Researcher: The target is a DJ-1/PfpI domain-containing protein from Agaricineae.

Target sequence: MRPHVDCVLVTGIDPLSSLLEGCTKFVKKGWADPKVLFLTVCTGSLFLAQTGVQNGHQVASNTMALKMVVDAGKLNRAVHWVGDARWVKDGRVWSAAGITAGIDLAAEFTRTFFDLEVVEFAKVISEEVVHWDRPDPYAWVLESVDLGAGK

Starting minibinder: HSSKIIVRMRVPIDSKDIDQATTVLEIIGLAAGELVEALENAEEDTEKDYDINGIKITIKKFVN

Co-folded model of the target and the binder:
Amino acid sequence: MRPHVDCVLVTGIDPLSSLLEGCTKFVKKGWADPKVLFLTVCTGSLFLAQTGVQNGHQVASNTMALKMVVDAGKLNRAVHWVGDARWVKDGRVWSAAGITAGIDLAAEFTRTFFDLEVVEFAKVISEEVVHWDRPDPYAWVLESVDLGAGK
Amino acid sequence: HSSKIIVRMRVPIDSKDIDQATTVLEIIGLAAGELVEALENAEEDTEKDYDINGIKITIKKFVN
């Protein structure tokens, strides 16, 4: 037996897209196993939130998409949306606000499971520059937007 | 918009394996972009499996 990590990765294109029944069942089946990590990039978190699995968790998402969803009256307010972080790790729920923040999240995933020197070699090979623990410089998009209880 | 693509991955943990670390960094960092694009035009529920440096990846598209 070799140890492993299972994860589900969700990305999105349309922050107002409707939930699909088959997709919801697949997500909930994965969520039923508490060892499965759930990672989202950009608008993926807004889609995943519709399934309810992120309820009570701190989640980052794309700032422009968050504004759009709030303006449409469709934000799932049982999720604690974080508007000022490029990425968030909250237990088994990991989320990145955008594609470039997704690179930072990927580095955090790698740093969690691989030796530090291995991660440094992987960054060099990939030509990646990681912005550890950096606040989201585009939080101003959400300046007047009410994200609700997950503040 | 009636379709969505979800990626499932199983990453074997060998904390010293540079190839696996690099692969994981790139797959997550690029949001599995090339693998997701392979299913972009599928018109029905579709599943594709990959094995890249021991990382097992399932890309699943849901339509309608």

Modeller: All the structures and changes in binding discussed here are computed, and none has been confirmed by measurement.

Researcher: What does the binder mutation I13->F do?

Modeller: Predicted affinity falls. This loop isoleucine rests against the target's P3, H4, V5 and F113. Phenylalanine keeps the backbone hydrogen bond to P3 and still meets P3 and F113, but loses H4 and V5. The rigid ring probably fits less well than a compact, branched side chain. A new salt bridge from binder R8 to target D6 does not compensate, and isoleucine stays.

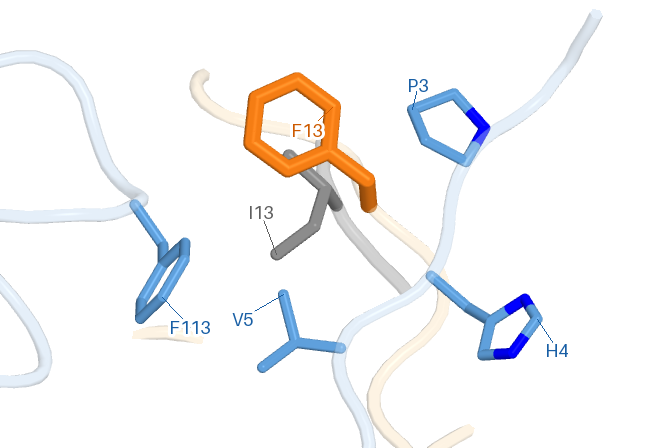
Binder mutation I13->F, with the old side chain gray, the new one orange, and target residues P3, H4, V5 and F113 blue. The close-ups each come from a single predicted structure, whose polar contacts are dashed; the discussion ignores those that don't recur across predictions.

Researcher: How about I18->P, in the binder's first helix?

Modeller: It is predicted to be tolerated, with no gain. Isoleucine touches the target's V118 and F121, and proline only F121, while binder T22 gains contact with target I125. Proline often disrupts helices, but this position is near the helix's beginning, where it may be easier to accommodate. The mutation is not kept.

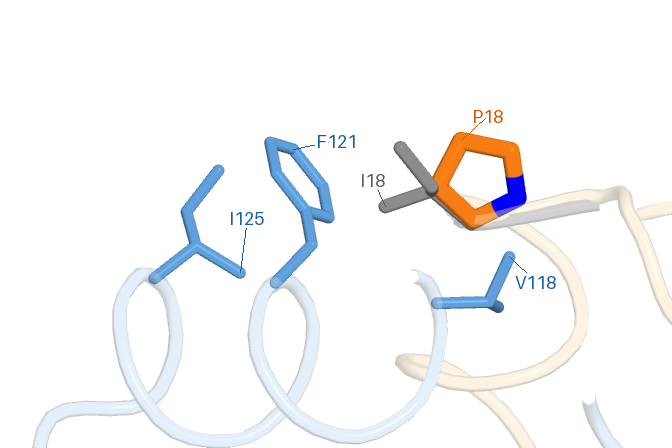
Binder mutation I18->P beside target V118, F121 and I125.

Researcher: And F62->L, on the third strand?

Modeller: That is expected to reduce affinity. The phenylalanine lies across G22, C23 and F26 of a target helix, whereas leucine reaches only C23. A broad ring can cover the flat surface a glycine leaves and meet another aromatic residue, so hydrophobicity alone seems insufficient here. Phenylalanine stays.

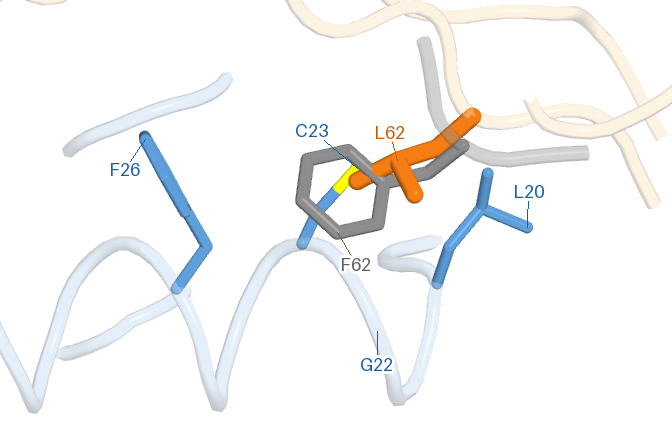
Binder mutation F62->L with target L20, G22, C23 and F26.

Researcher: What happens with L25->A in the first helix?

Modeller: Computed binding holds about level. Leucine contacts the target's A106, A107, A122, K123 and E128, while alanine just grazes A106 and T110. Binder E26 also loses its hydrogen bond to target S126, though binder V24 gains target F114. The contacts do not explain why so much can go at so little cost. Leucine is retained.

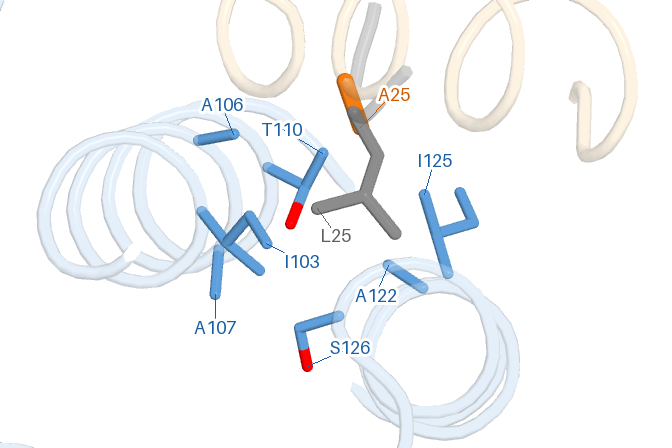
Binder mutation L25->A among target I103, A106, A107, T110, A122, I125 and S126.

Researcher: What about K4->Q, on the first strand?

Modeller: Predicted affinity rises. Lysine lies against the target's L20, C23 and F47. Glutamine keeps these, adds target I13, and hydrogen-bonds to the backbone of S18 and L20. Its neutral amide can both donate and accept hydrogen bonds, which plausibly suits an exposed loop backbone in greasy surroundings better than a charge does. Binder I6 and R8 also gain contact with target V27 and V8, respectively. This becomes the best design so far, and the next step builds on it.

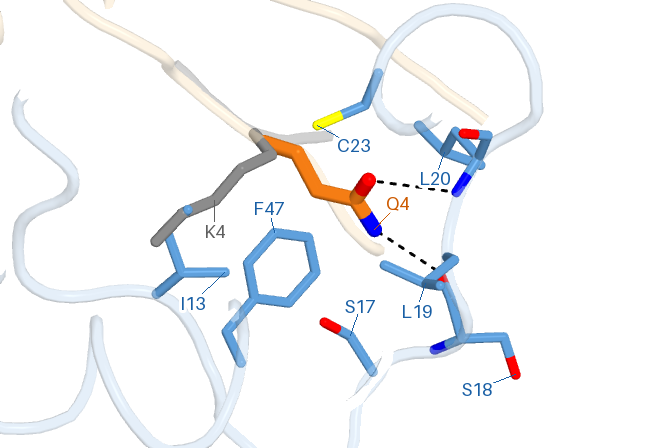
Binder mutation K4->Q with target I13, S17, S18, L19, L20, C23 and F47.

Researcher: With Q4 in place, what does I18->V do?

Modeller: It leaves predicted affinity much the same. Valine is one carbon smaller but still touches the target's V118 and F121, so the extra carbon appears dispensable. Elsewhere, binder R8 loses target V8. The mutation is not carried forward.

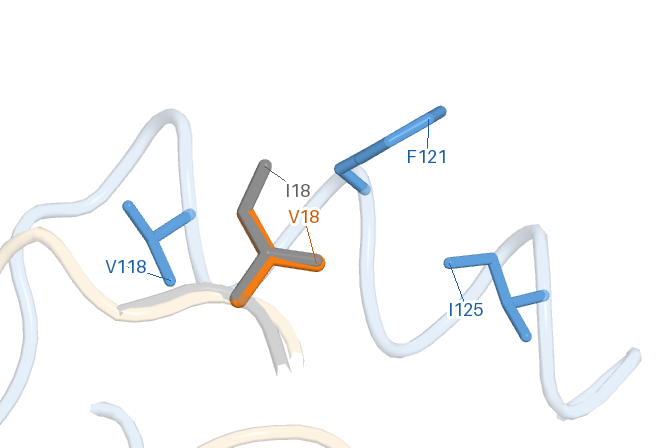
Binder mutation I18->V near target V118, F121 and I125.

Researcher: And M9->I, further along the first strand?

Modeller: Computed binding hardly moves. Both residues touch target C7 and hydrogen-bond to it backbone to backbone, as paired strands do. Isoleucine adds target L9, but binder V11 loses target F109 and binder I13 loses target H4. The backbone pairing may matter more than the side chain's exact shape. Methionine stays.

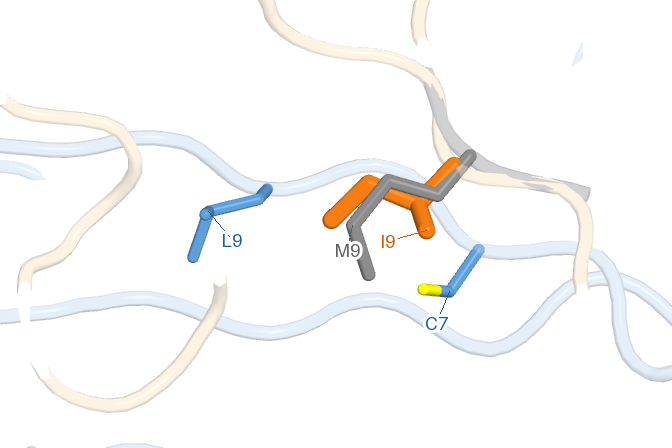
Binder mutation M9->I beside target C7 and L9.

Researcher: How does L25->H fare?

Modeller: Histidine is predicted to be tolerated, without improving on leucine. It keeps the target's A106 and A107, gives up A122 and K123, touches T110 and hydrogen-bonds to E128. The bond from binder E26 to target S126 disappears, as does some nearby packing. Since alanine also makes little difference, this position seems permissive in both size and polarity. Leucine remains.

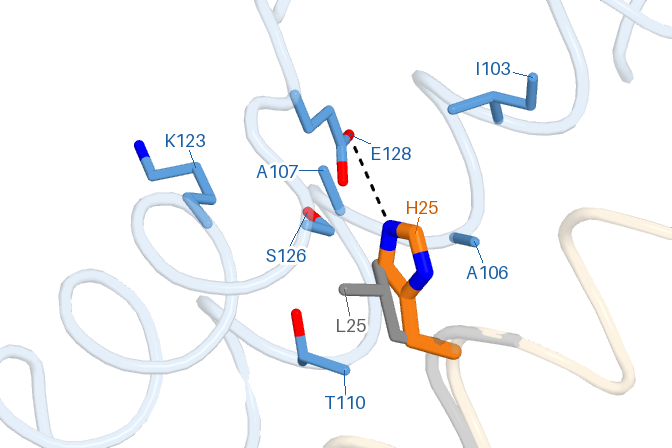
Binder mutation L25->H among target I103, A106, A107, T110, K123, S126 and E128.

Researcher: What comes of T22->S, in the same helix?

Modeller: No real change in affinity is expected. Threonine only brushes the target's A122, I125 and S126, and serine brushes A122 and S126, so the missing methyl group probably contributes little. Binder L25 loses target A122, and binder E26 again loses its bond to target S126. The mutation is set aside.

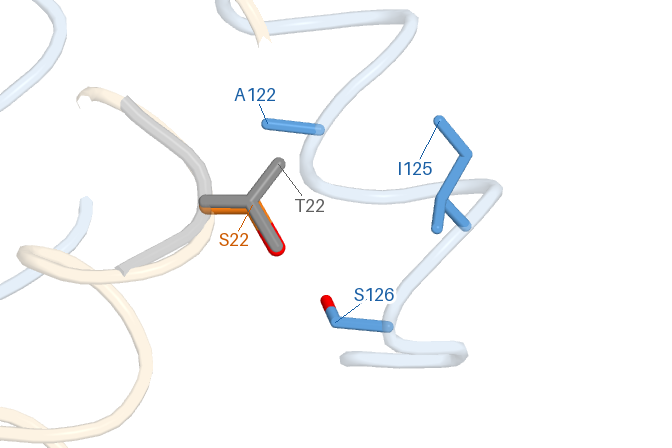
Binder mutation T22->S near target A122, I125 and S126.

Researcher: Now V7->I together with G29->S?

Modeller: The pair is predicted to be neutral. On the binder's first strand, isoleucine keeps valine's backbone hydrogen bond and side-chain contact with target L9. In the helix, glycine sits loosely near the target's I99, G102, I103 and A106, while serine rests against I103 and hydrogen-bonds to E128. Binder V24 loses target T110. A new hydrogen bond need not pay, perhaps because both partners must give up bonds to water. Neither mutation is kept.

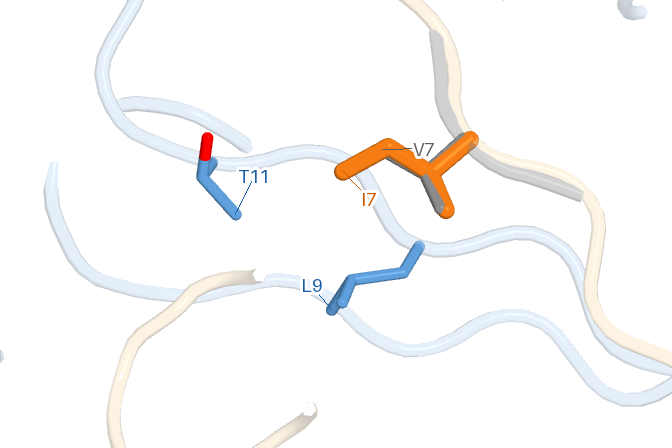
Binder mutation V7->I beside target L9 and T11.

Researcher: What about D14->G combined with L30->E?

Modeller: Computed binding goes up. In the binder's loop, aspartate only skims target F114, whereas glycine makes backbone hydrogen bonds with target R2 and F113. Binder R8, V11 and P12 gain contacts with target D6, F114 and R2, respectively. Against that, binder S15 loses a hydrogen bond and K16 a salt bridge, both to target D115, and binder V7 loses its packing against target L9.

In the helix, L30 has no consistent partner, and glutamate puts a negative charge near the target's E128, which would ordinarily be unfavorable. Glycine's flexibility may let the loop settle closer, but neither mutation appears alone, so the credit belongs to the pair. Both join Q4 in the best design so far.

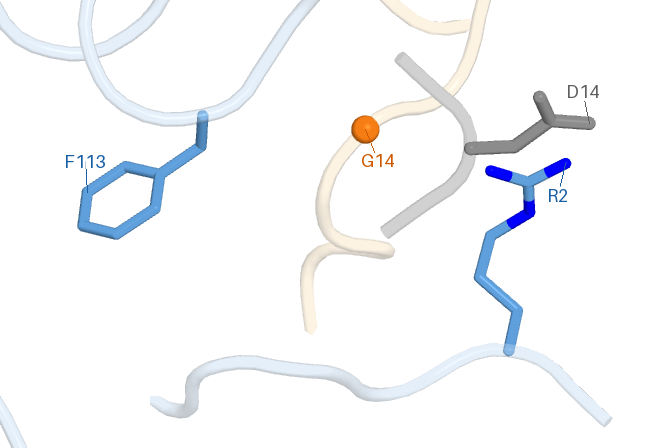
Binder mutation D14->G with target R2 and F113.

Researcher: On that background, what does M9->L do?

Modeller: Predicted affinity stays about where it is. Leucine reproduces methionine's backbone bond and side-chain contact with target C7. As with isoleucine, another hydrophobic residue seems to serve equally well. Methionine is retained.

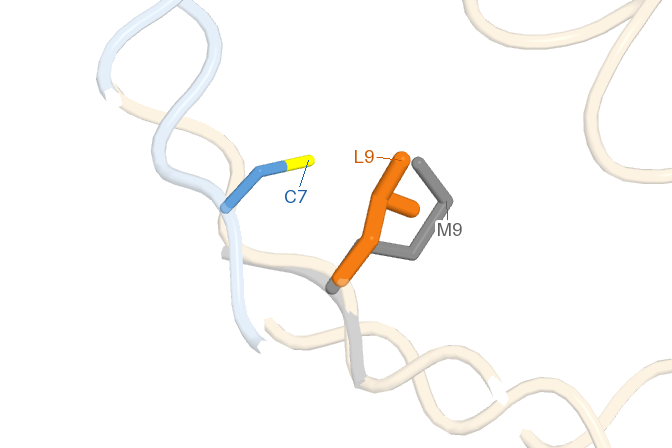
Binder mutation M9->L beside target C7.

Researcher: And T22->N?

Modeller: It is expected neither to enhance nor to reduce affinity appreciably. Of threonine's light contacts with the target's A122, I125 and S126, asparagine keeps only A122, and its amide finds no partner on the target. The backbone bond from binder G14 to target R2 also goes, so that bond seems inessential. Threonine stays.

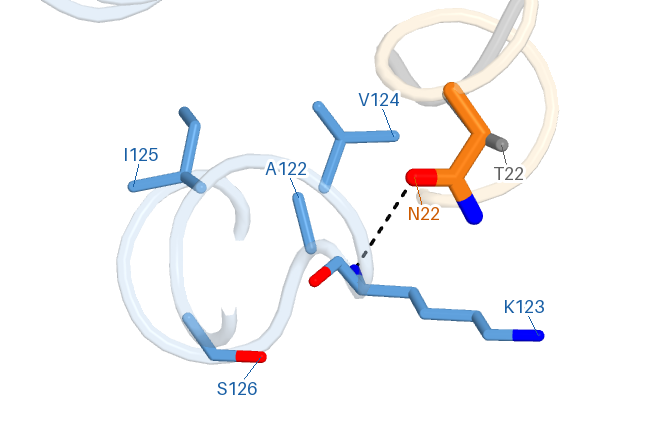
Binder mutation T22->N near target A122, K123, V124, I125 and S126.

Researcher: How do I18->V and A21->H do together in the first helix?

Modeller: Computed binding is essentially unchanged. Valine keeps target F121 but this time loses V118. Alanine touches only target F114, while histidine also reaches T110, V118, V119 and A122. Meanwhile binder Q4, R8 and V24 lose target I13, D6 and T110, respectively, which may offset the wider coverage. Neither mutation is adopted.

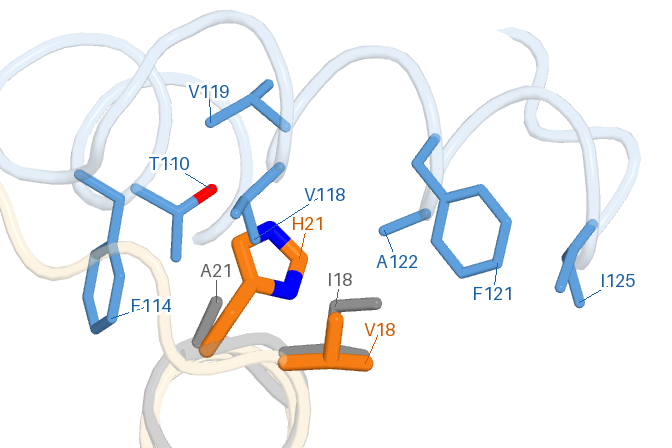
Binder mutations I18->V and A21->H among target T110, F114, V118, V119, F121, A122 and I125.

Researcher: What if the step is A21->H alone?

Modeller: That is predicted to be tolerated, with no advantage. Histidine reaches the same target residues, and binder I18 gains target A122. However, binder V24 and L25 lose target T110 and A122, both of which histidine now touches. The ring may largely be taking over surface its neighbors already cover. Alanine stays.

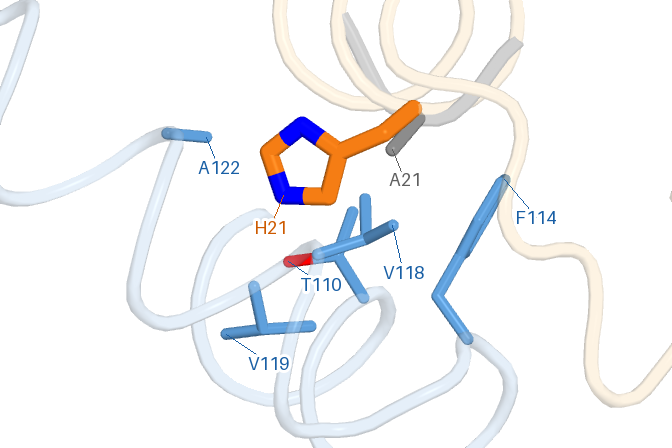
Binder mutation A21->H with target T110, F114, V118, V119 and A122.

Researcher: And V7->I by itself?

Modeller: Predicted affinity holds steady. In this background, both valine and isoleucine engage target L9 through a backbone hydrogen bond, and the added carbon finds no contact. Binder V11 gains some packing against target V5, to no evident effect. Valine remains.

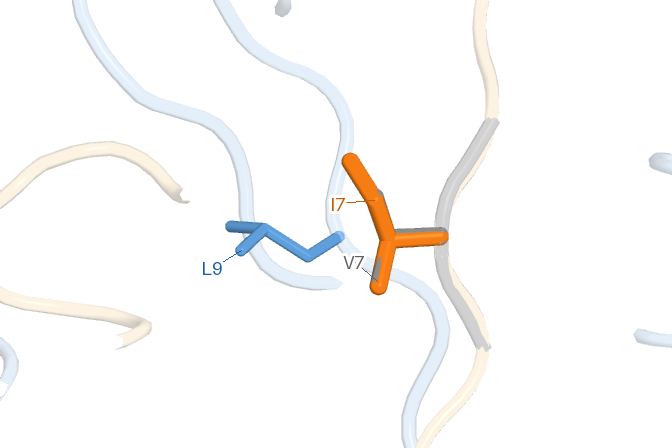
Binder mutation V7->I next to target L9.

Researcher: What about M9->L with A21->H?

Modeller: Together they leave computed binding about the same. Leucine again matches methionine at target C7. Histidine extends alanine's contact with target F114 to T110, V119 and A122, now with a hydrogen bond to T110. Binder L25 loses target A122 and K123, and binder A31 loses target V41, so this again looks like an exchange of contacts. Neither is kept.

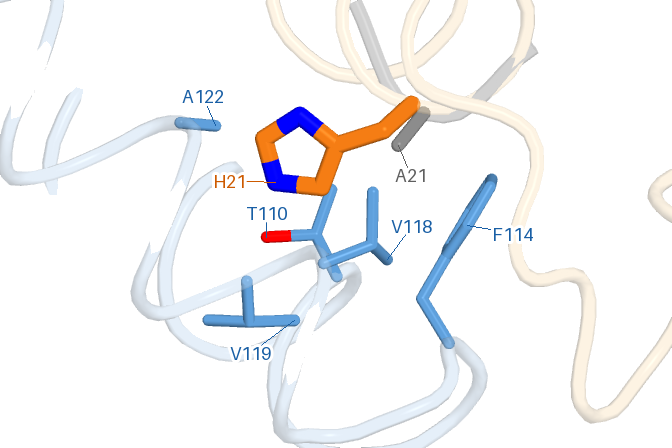
Binder mutation A21->H surrounded by target T110, F114, V118, V119 and A122.

Researcher: Which design comes out best overall?

Modeller: The one carrying K4->Q, D14->G and L30->E. Its predicted affinity is far higher than the starting design's, and its interface is modelled with confidence.

Final sequence: HSSQIIVRMRVPIGSKDIDQATTVLEIIGEAAGELVEALENAEEDTEKDYDINGIKITIKKFVN

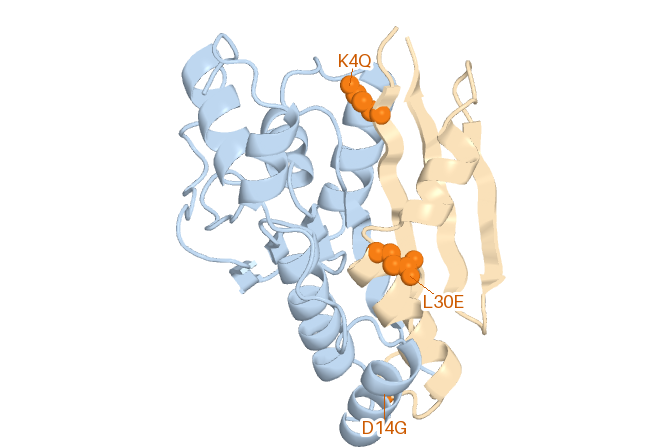
The whole final complex, with the target pale blue, the binder pale orange, and side chains that differ from the start as orange spheres.

Researcher: So what does this target want from a binder?

Modeller: The predictions favor a strand that pairs through its backbone, with binder positions 7, 9, 11 and 13 meeting target L9, C7, V5 and P3. Alongside it, binder A21, V24, L25 and I28 present a hydrophobic helix face to the region around target A106, F109 and F114, though some of these positions are never varied.

The clearest side-chain preferences are for glutamine over lysine at binder position 4, bonding to the backbone of target S18 and L20, for branched isoleucine at 13, and for aromatic phenylalanine at 62, across target G22, C23 and F26. Glycine at 14 and glutamate at 30 are favored as a pair, with their separate contributions unknown.

Binder positions 7 and 9 accept the similar hydrophobic residues tried, and 18, 21, 22 and 25 allow more variety without predicted gain. The predictions argue against phenylalanine at 13, against leucine at 62, and against assuming that extra contacts or a new hydrogen bond will strengthen binding, especially when neighboring contacts are lost in exchange.